Which residue gives this site its character? A serine: in acyl carrier proteins, it is where the phosphopantetheine arm that carries the acyl chain is attached. The target here is such a protein, from Micromonosporaceae, and the binder is a small helical protein. All structures and all verdicts on binding below are computed, and nothing has been tested in the laboratory.

Target sequence: MNRPDVTAYLQRVITERLGRPVGMGDTLLDQTGFDSLAIVAVIDRVETDLGLEMDPDLLVPETFTDLGTLTEAVCRSDSRGTT
Starting binder sequence: SEEEEEEERDFEKAAEFLDKKKDEFLKEVDKTDDDEELDELLDDFIDEAQRYFDSRVERYFRNRPNRRIGRDFKIFMPFFIFLMKQAVEKKKKQ

A model of the two together, with the target as the first chain:
């Protein structure tokens, strides 16, 4: 998947989890309902749907700053997950 | 599998328990105006939550260290702690 497709995918997944839309300017960890359990669920779903394993070094709160940052982390993990 | 379902249920129960403890913590934060007292409340809560979660995670890592549920525990706590720290910082800025 290219970067825009990853962003659209992540936006959809997070929107489904929260029950409301999120935009590129939203700080994800400020969103009501986006707690620790939700984060675990999103990571599990991303790994399953995209057939990748997130880089453990990127599983930190900074990665979930916004959709752009999360997209970059997913894209970086995709390039490394095939070793 | 039945074992994987039990592990997922245990993780969810632990997360629910900490969520209830979080509600009690946040009520104390709301009543507290002094920054040093807020830091003490936060430190005490984080220590209690970490000790609780460590006792649960040891069960999954001692015999079967690479189970998905062990990874879920490892992800949960840093984000939980971050969110509690964030709540205290927002109170300090009030």
């Amino acid at each position: 998947m290219n970067r825009p497709d990853v962003t659209a995918y992540l936006q959809r997944v997070i929107t489904e989890r929260l029950g409301r839309p999120v935009g590129m300017g939203d700080t994800l960890l400020d969103q009501t309902g986006f707690d620790s359990l939700a984060i675990v669920a999103v990571i599990d779903r991303v790994e399953t749907d995209l057939g990748l394993e997130m880089d453990p070094d990127l599983l930190v709160p900074e990665t979930f700053t916004d959709l752009g940052t999360l997209t970059e982390a997913v894209c970086r993990s995709d390039s490394r997950g095939t070793t | 599998s039945e074992e994987e379902e039990e592990e997922e249920r245990d993780f969810e129960k632990a997360a629910e328990f900490l969520d209830k403890k979080k509600d009690e913590f946040l009520k104390e934060v709301d009543k507290t105006d002094d920054d040093e007292e807020l830091d003490e409340l936060l430190d005490d809560f984080i220590d209690e939550a970490q000790r609780y979660f460590d006792s649960r995670v040891e069960r999954y890592f001692r015999n079967r260290p690479n189970r998905r549920i062990g990874r879920d525990f490892k992800i949960f706590m840093p984000f939980f702690i971050f969110l509690m720290k964030q709540a205290v910082e927002k109170k300090k800025k009030q």

Where does the starting binder sit? Mostly its helix 3 lies over the target's S36 and the helix that follows it. In the model, binder residues I75, F76, F79 and F82 cover a greasy patch that includes the target's L37, V40, L59 and P61, and F11 in helix 1 adds to it. Around that patch the target is acidic: binder R68 pairs with D44, R71 with E47 and K90 with D30. Binder D72 also lies close to D44. This design is the first reference.

Could I trouble you to assess whether F11→Y in helix 1, with F76→L and F82→H in helix 3, turns this binder into a better or a worse one?

Prediction: A worse binder, so the reference stays. Y11 still packs on the target's L37 and V40, and H82 on L29 and P61, but L76 keeps S36 and loses L37. A likely factor is the loss of aromatic surface at 76, though the mutations are not separated.

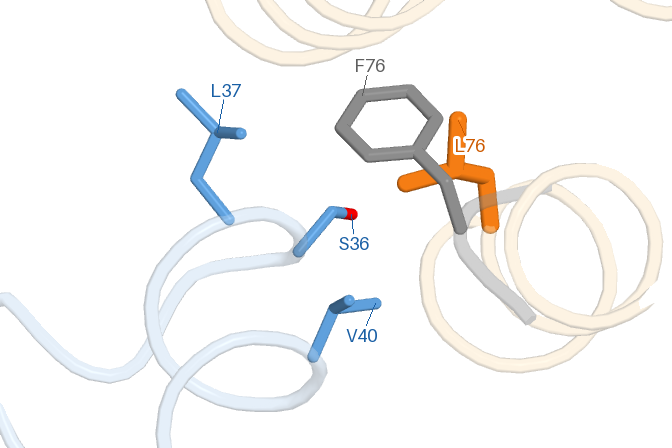
The F76→L mutation, old side chain gray and new one orange, with the target's S36, L37 and V40 in blue. Dashes in these pictures mark polar contacts in a single prediction; a bond that most other predictions lack is treated as absent in the text.

Would P78→K, F79→A and F82→M, all in helix 3, tighten or loosen the grip on the target?

Prediction: Tighten it, by a large margin; all three mutations enter the reference. K78 gains a salt bridge with the target's D57 and packs on P56 and L59. A79 keeps only S36 and I39 from the broad contacts of F79, while M82 now reaches L59, V60, P61 and F64. Perhaps the smaller alanine leaves room for the flexible methionine, but the trio is untested apart.

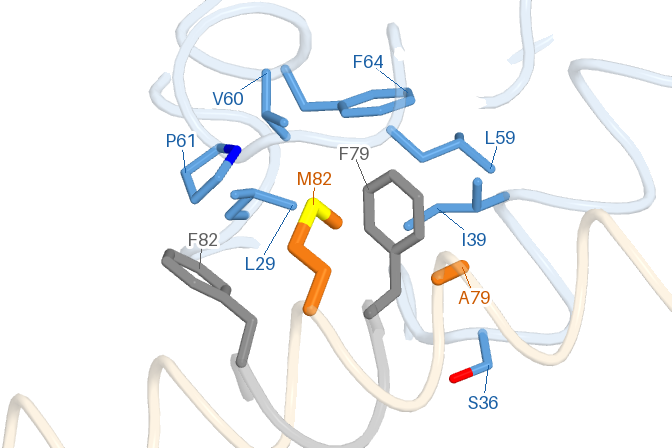
The F79→A and F82→M mutations, with the target's L29, S36, I39, L59, V60, P61 and F64.

Is it true, as my colleague thinks, that the mutant with D72→T, K78→L, A79→G and F80→M in helix 3 binds more poorly than the reference?

Prediction: Yes, your colleague is right, and the drop is large; the reference stays. The model finds no reliable placement for this mutant, so there are no new contacts to read. In the reference, K78 pairs with the target's D57, and leucine cannot replace that charge. This may contribute, as may glycine's tendency to loosen a helix.

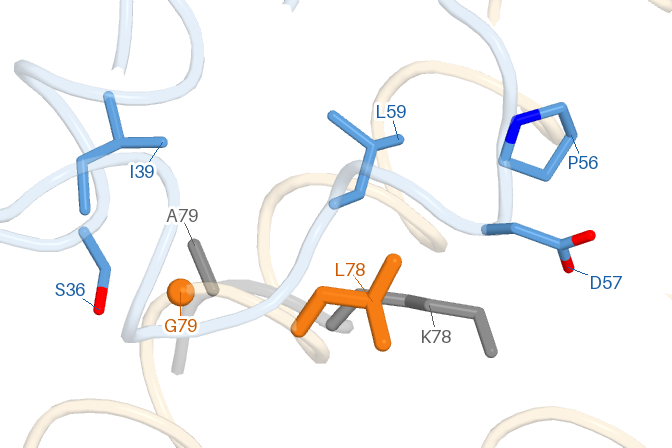
The K78→L and A79→G mutations, with the target's S36, I39, P56, D57 and L59.

Does the set F11→V in helix 1, R71→D and K78→R in helix 3 compromise recognition of the target?

Prediction: Yes, severely, and the reference is unchanged. Again no trustworthy pose emerges. R71 had paired with the target's E47 and hydrogen-bonded to the backbone of M54; aspartate puts a negative charge where E47 is already negative, a plausible cause. K78→R preserves charge, and its own effect stays unknown.

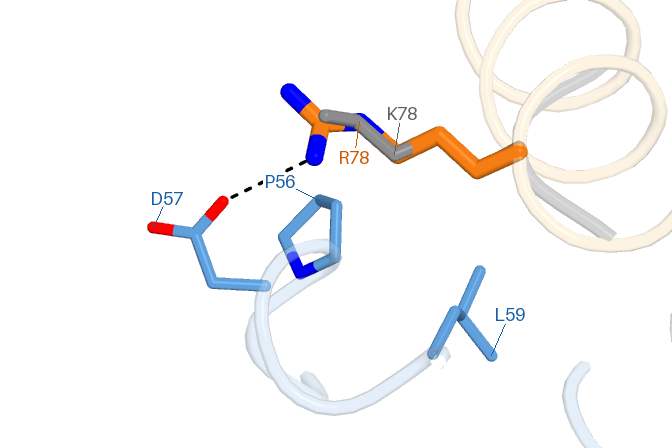
The K78→R mutation, with the target's P56, D57 and L59.

E7→A and R9→K in helix 1, F76→Y and Q86→Y in helix 3: keep or toss, binding-wise?

Prediction: Keep; binding improves, and all four mutations join the reference. Positions 7 and 9 touch nothing on the target before or after. Y76 holds the same residues as F76: S36, L37 and V40. Y86 keeps P61 and adds L29 plus a hydrogen bond to D30. That new aromatic and polar contact is the clearest visible gain, though it is not isolated.

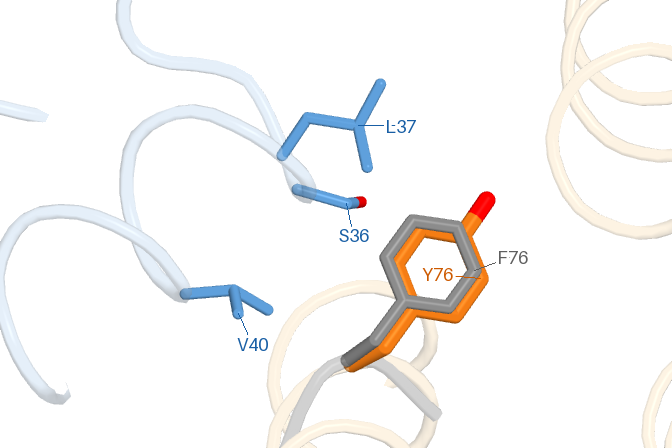
The F76→Y mutation, with the target's S36, L37 and V40.

If the mutant with Y60→K in a loop and D72→N in helix 3 were made, would it lose grip on the target?

Prediction: No, its grip would tighten, and both mutations are carried forward. K60 makes no contact, as Y60 made none. D72 sat near the target's D44 with the same negative charge; N72 is neutral, hydrogen-bonds to D44 and still packs on V40. Relief of that repulsion probably helps, even though R71 loses a salt bridge with E53.

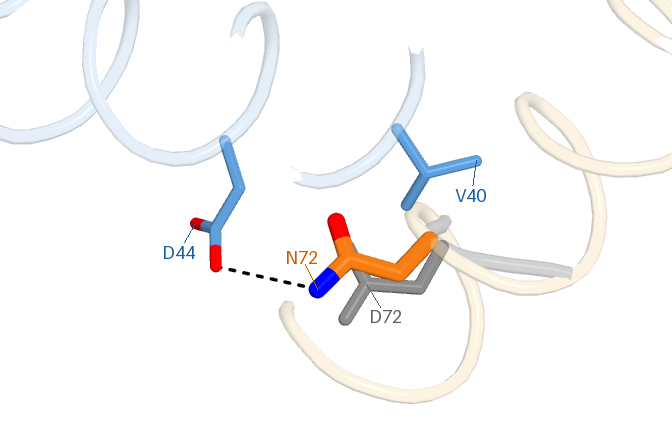
The D72→N mutation, with the target's V40 and D44.

Could I ask whether R71→I and E89→K, both in helix 3, make this a better or a worse binder?

Prediction: A worse binder; the reference stays. I71 only grazes the target's E47, giving up the salt bridge there and the hydrogen bond to the backbone of M54. K89 removes a like charge near E62, yet that does not rescue the mutant. The lost charge at 71 is the likelier cause.

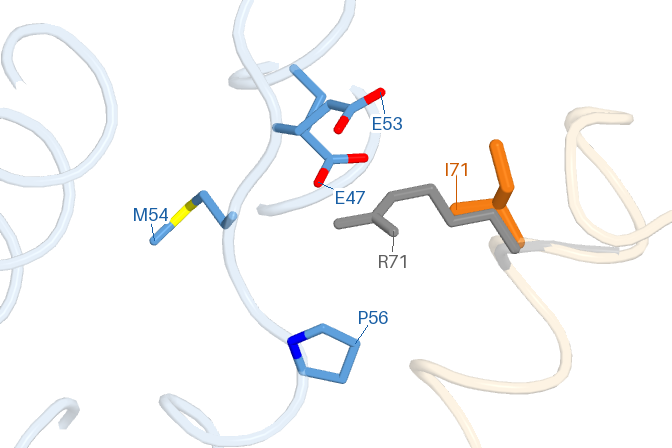
The R71→I mutation, with the target's E47, E53, M54 and P56.

Would R68→N, N72→R and K78→I, all in helix 3, tighten or loosen the grip?

Prediction: Loosen it, so none is carried forward. N68 loses the salt bridges with the target's D44 and E47, and I78 keeps L59 but not P56 or the pairing with D57. R72 still packs on V40 and D44. Two positive charges vanish from positions facing acids, which may outweigh the one added at 72.

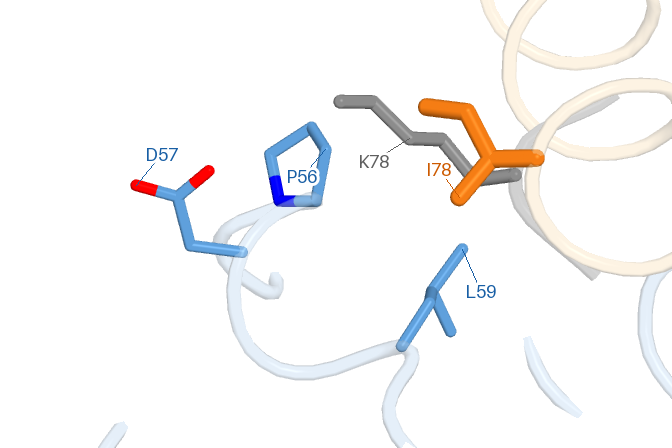
The K78→I mutation, with the target's P56, D57 and L59.

My colleague expects the mutant with binder D30→E in helix 1, D47→E in helix 2, and R68→Q and F80→L in helix 3 to bind more poorly than the reference. Is that so?

Prediction: Yes, your colleague is right; the reference stays. Binder positions 30 and 47 touch nothing. Q68 is left with a faint contact to the target's D44, where R68 had paired with both D44 and E47. L80 gains a backbone hydrogen bond to S36. The missing charge at 68 is a reasonable suspect.

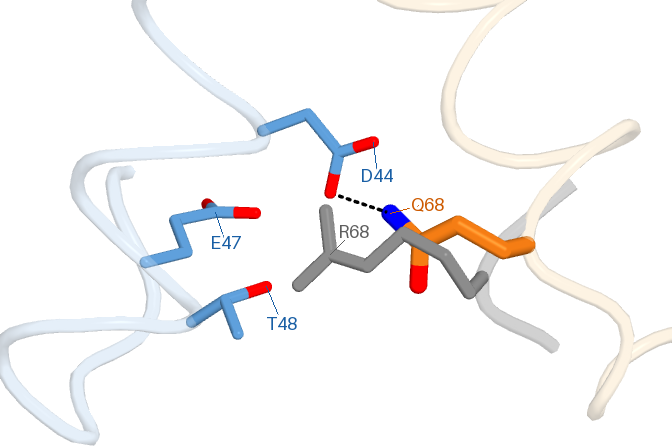
The R68→Q mutation, with the target's D44, E47 and T48.

Does combining A15→P in helix 1 with R71→F, F80→L and K90→E in helix 3 compromise recognition?

Prediction: Yes, by a large margin, and the reference is unchanged. F71 packs on the target's E47 and P56 but cannot form the salt bridge R71 had. E90 loses the pairing with D30, while P15 and L80 each gain a contact. Losing positive charge against acidic residues probably costs more than those gains return.

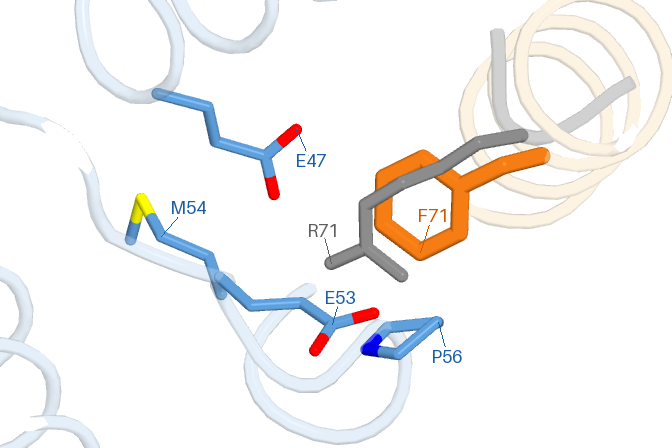
The R71→F mutation, with the target's E47, E53, M54 and P56.

R67→K and L83→K, both in helix 3: keep or toss?

Prediction: Either; binding is about the same, and the reference stays as it was. K67 loses the salt bridge with the target's E53. K83 gives up packing on D35 and S36, keeps I39, and hydrogen-bonds to the backbone of L29 and F34. Those changes may offset each other.

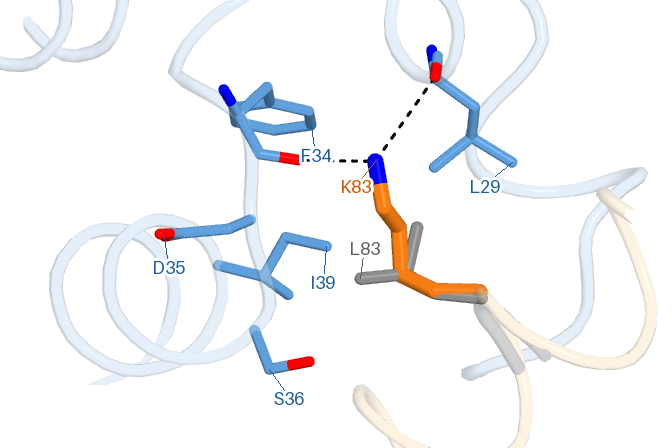
The L83→K mutation, with the target's L29, F34, D35, S36 and I39.

If the mutant with R67→Q, Y76→Q, K78→A and E89→T, all in helix 3, were made, would it lose grip?

Prediction: Yes, its grip would loosen greatly; nothing is carried forward. Q76 keeps only V40 of the target residues Y76 covered, and A78 keeps only L59. Q67 loses E53. Lost aromatic surface and lost positive charge plausibly add up, but their shares cannot be divided.

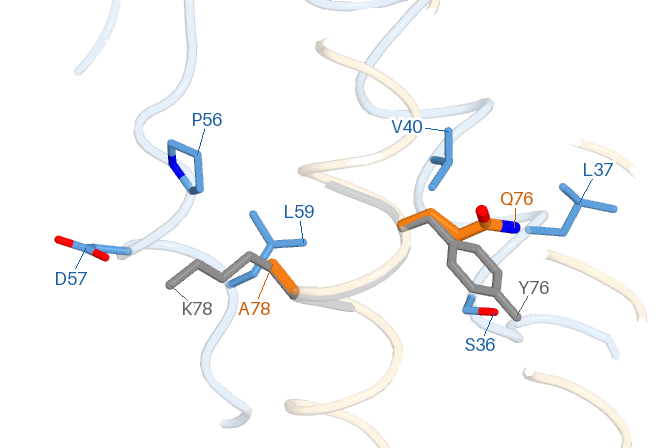
The Y76→Q and K78→A mutations, with the target's S36, L37, V40, P56, D57 and L59.

Do N72→M, A79→K, M82→F and Y86→N, all in helix 3, give a better or a worse binder?

Prediction: A much worse one; the reference stays. No dependable pose is found, so the contacts cannot say which mutation matters most. One candidate is A79→K, which puts a long, charged side chain where a small one sat against the target's S36 and I39.

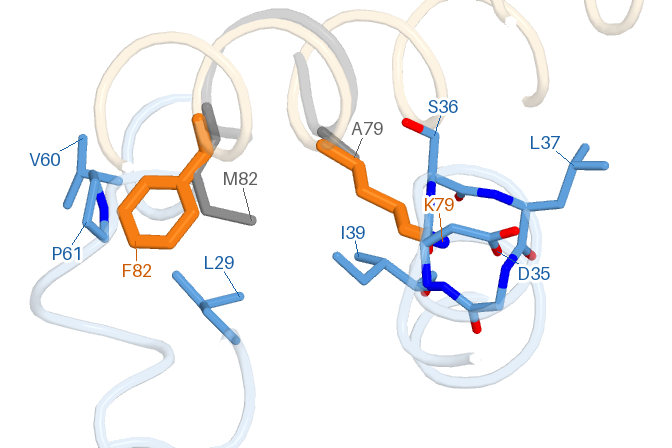
The M82→F and A79→K mutations, the mutant laid onto the earlier design's pose, with the target's L29, D35, S36, L37, A38, I39, V60 and P61.

Would I75→V, Y76→F, M82→F and Y86→Q, again in helix 3, tighten or loosen the hold?

Prediction: Loosen it, strongly, and the reference is kept. The binder shifts on the target. Q86 touches nothing, losing L29, P61 and the hydrogen bond to D30; F82 trades L59, V60 and F64 for L29; V75 retains only L59. The loss of the tyrosine ring at 86 may contribute, but the shift blurs individual effects.

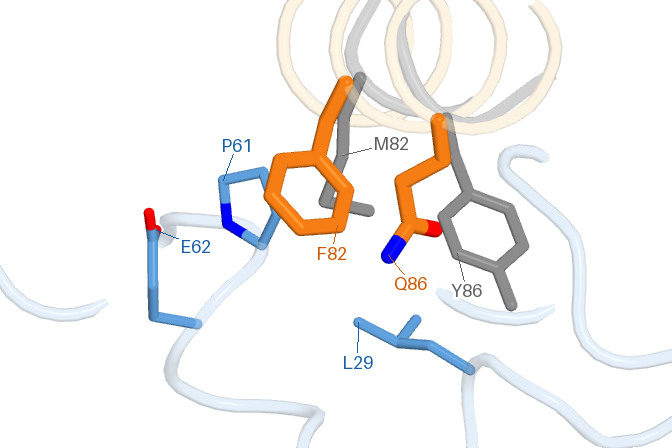
The M82→F and Y86→Q mutations, the old binder laid onto the new pose, with the target's L29, P61 and E62.

Is my colleague right that R71→A, K74→Y and Y86→K in helix 3 make a poorer binder than the reference?

Prediction: Yes, and by a wide margin; the reference stays. The model settles on no reliable pose. Alanine at 71 cannot pair with the target's E47, a likely part of the problem. The reference also relies on K74 against P56 and Y86 against L29, D30 and P61, so the blame may be shared.

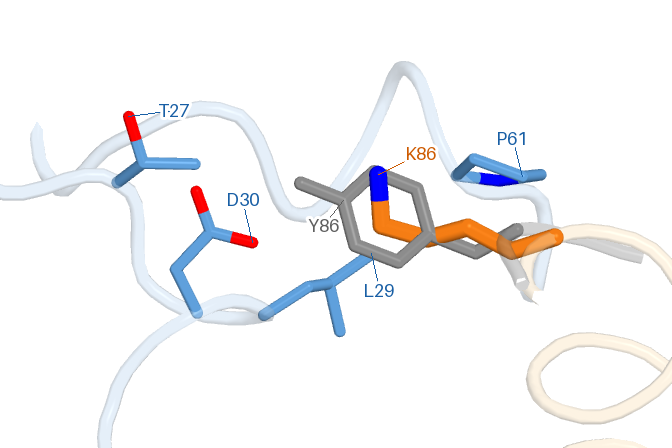
The Y86→K mutation, with the target's T27, L29, D30 and P61.

Does the helix 3 set K74→E, Y76→F, F80→L and M82→F compromise recognition?

Prediction: Yes, heavily, so the reference is unchanged. Most direct packing survives: F76 keeps its target residues, and F82 even adds I39. But E74 loses P56, and K78 no longer pairs with D57. A new negative charge on an acidic site is a possible cause; the contacts alone do not fully explain so large a drop.

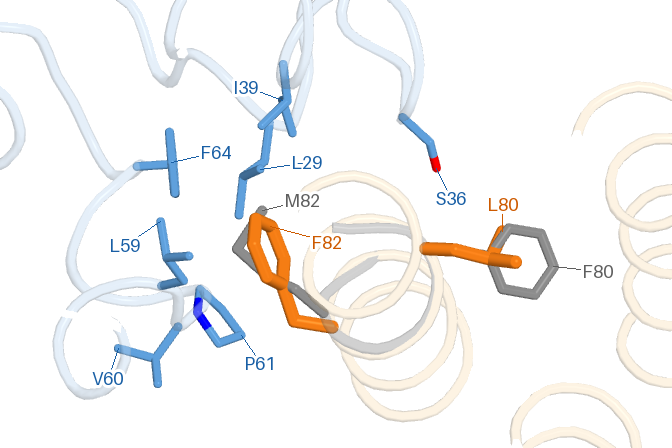
The M82→F and F80→L mutations, with the target's L29, S36, I39, L59, V60, P61 and F64.

R67→A, N72→T, I75→V and Y76→N, all in helix 3: keep or toss?

Prediction: Toss; binding worsens greatly. V75 keeps the target's V40, I43 and L59. N76 hydrogen-bonds to S36 but loses L37, T72 loses its hydrogen bond to D44, and A67 loses E53. Swapping the tyrosine ring for a small polar group is one likely cost among several.

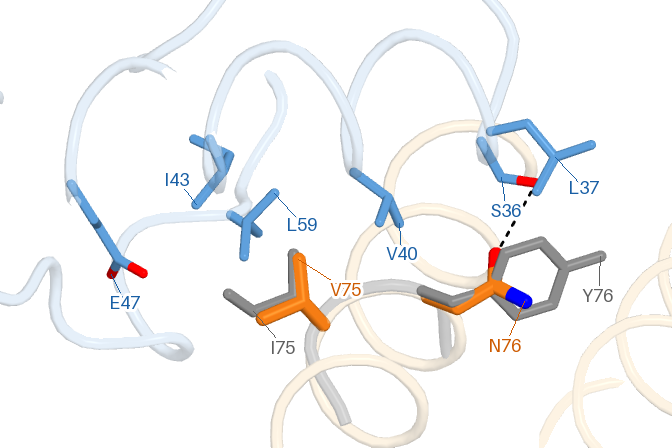
The I75→V and Y76→N mutations, with the target's S36, L37, V40, I43, E47 and L59.

If the mutant with R67→K, I75→V and F80→L in helix 3 were made, would its grip weaken?

Prediction: Yes, its grip would loosen, and the reference stays. K67 loses the target's E53, V75 keeps its packing, and L80 gains a backbone hydrogen bond to S36. R67→K is tolerated alongside L83→K, so suspicion leans toward the other two mutations, but the contacts show no clear reason.

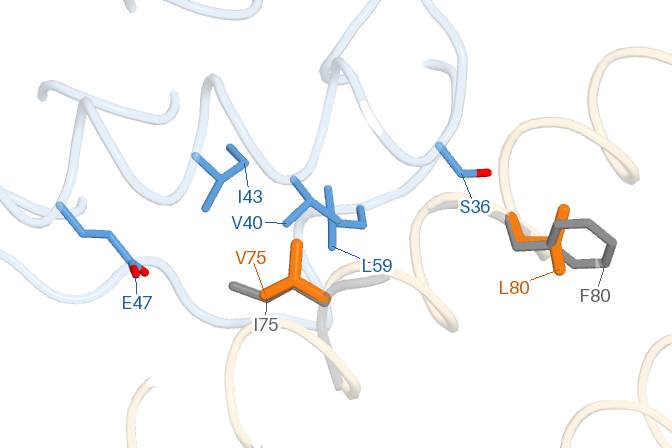
The I75→V and F80→L mutations, with the target's S36, V40, I43, E47 and L59.

Which design is best overall? The reference that has stood since D72→N and Y60→K joined it. It also carries P78→K, F79→A, F82→M, E7→A, R9→K, F76→Y and Q86→Y, and is predicted to bind far better than the start.

Final binder sequence: SEEEEEAEKDFEKAAEFLDKKKDEFLKEVDKTDDDEELDELLDDFIDEAQRYFDSRVERKFRNRPNRRIGRNFKIYMKAFIMLMKYAVEKKKKQ

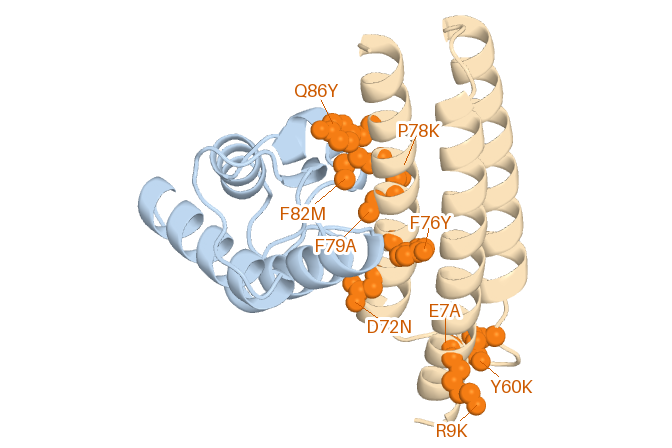
The whole final complex, target pale blue and binder pale orange, with the side chains that differ from the start as orange spheres.

So what does this target want from a binder? The predictions favor a helix with a greasy center and a positive rim. At the rim, arginine suits 68 and 71, facing the target's D44 and E47, and lysine suits 74, 78 and 90, near P56, D57 and D30. Every replacement tried at these positions once they are in place comes in a losing set. Position 67 is more forgiving, since lysine is tolerated there in one pair, as is lysine at 83.

In the center, tyrosine is favored at 76 and 86, methionine at 82, small alanine at 79 and isoleucine at 75. Phenylalanine at 11 and 80 also does best among the options tried. At 72, neutral asparagine beside D44 is favored over aspartate.

What should be avoided? Acidic side chains facing the target's acids, loss of the aromatic ring at 76 or 86, and bulk or glycine at 79. Because mutations nearly always come in groups, these are leanings, not proofs for any single position.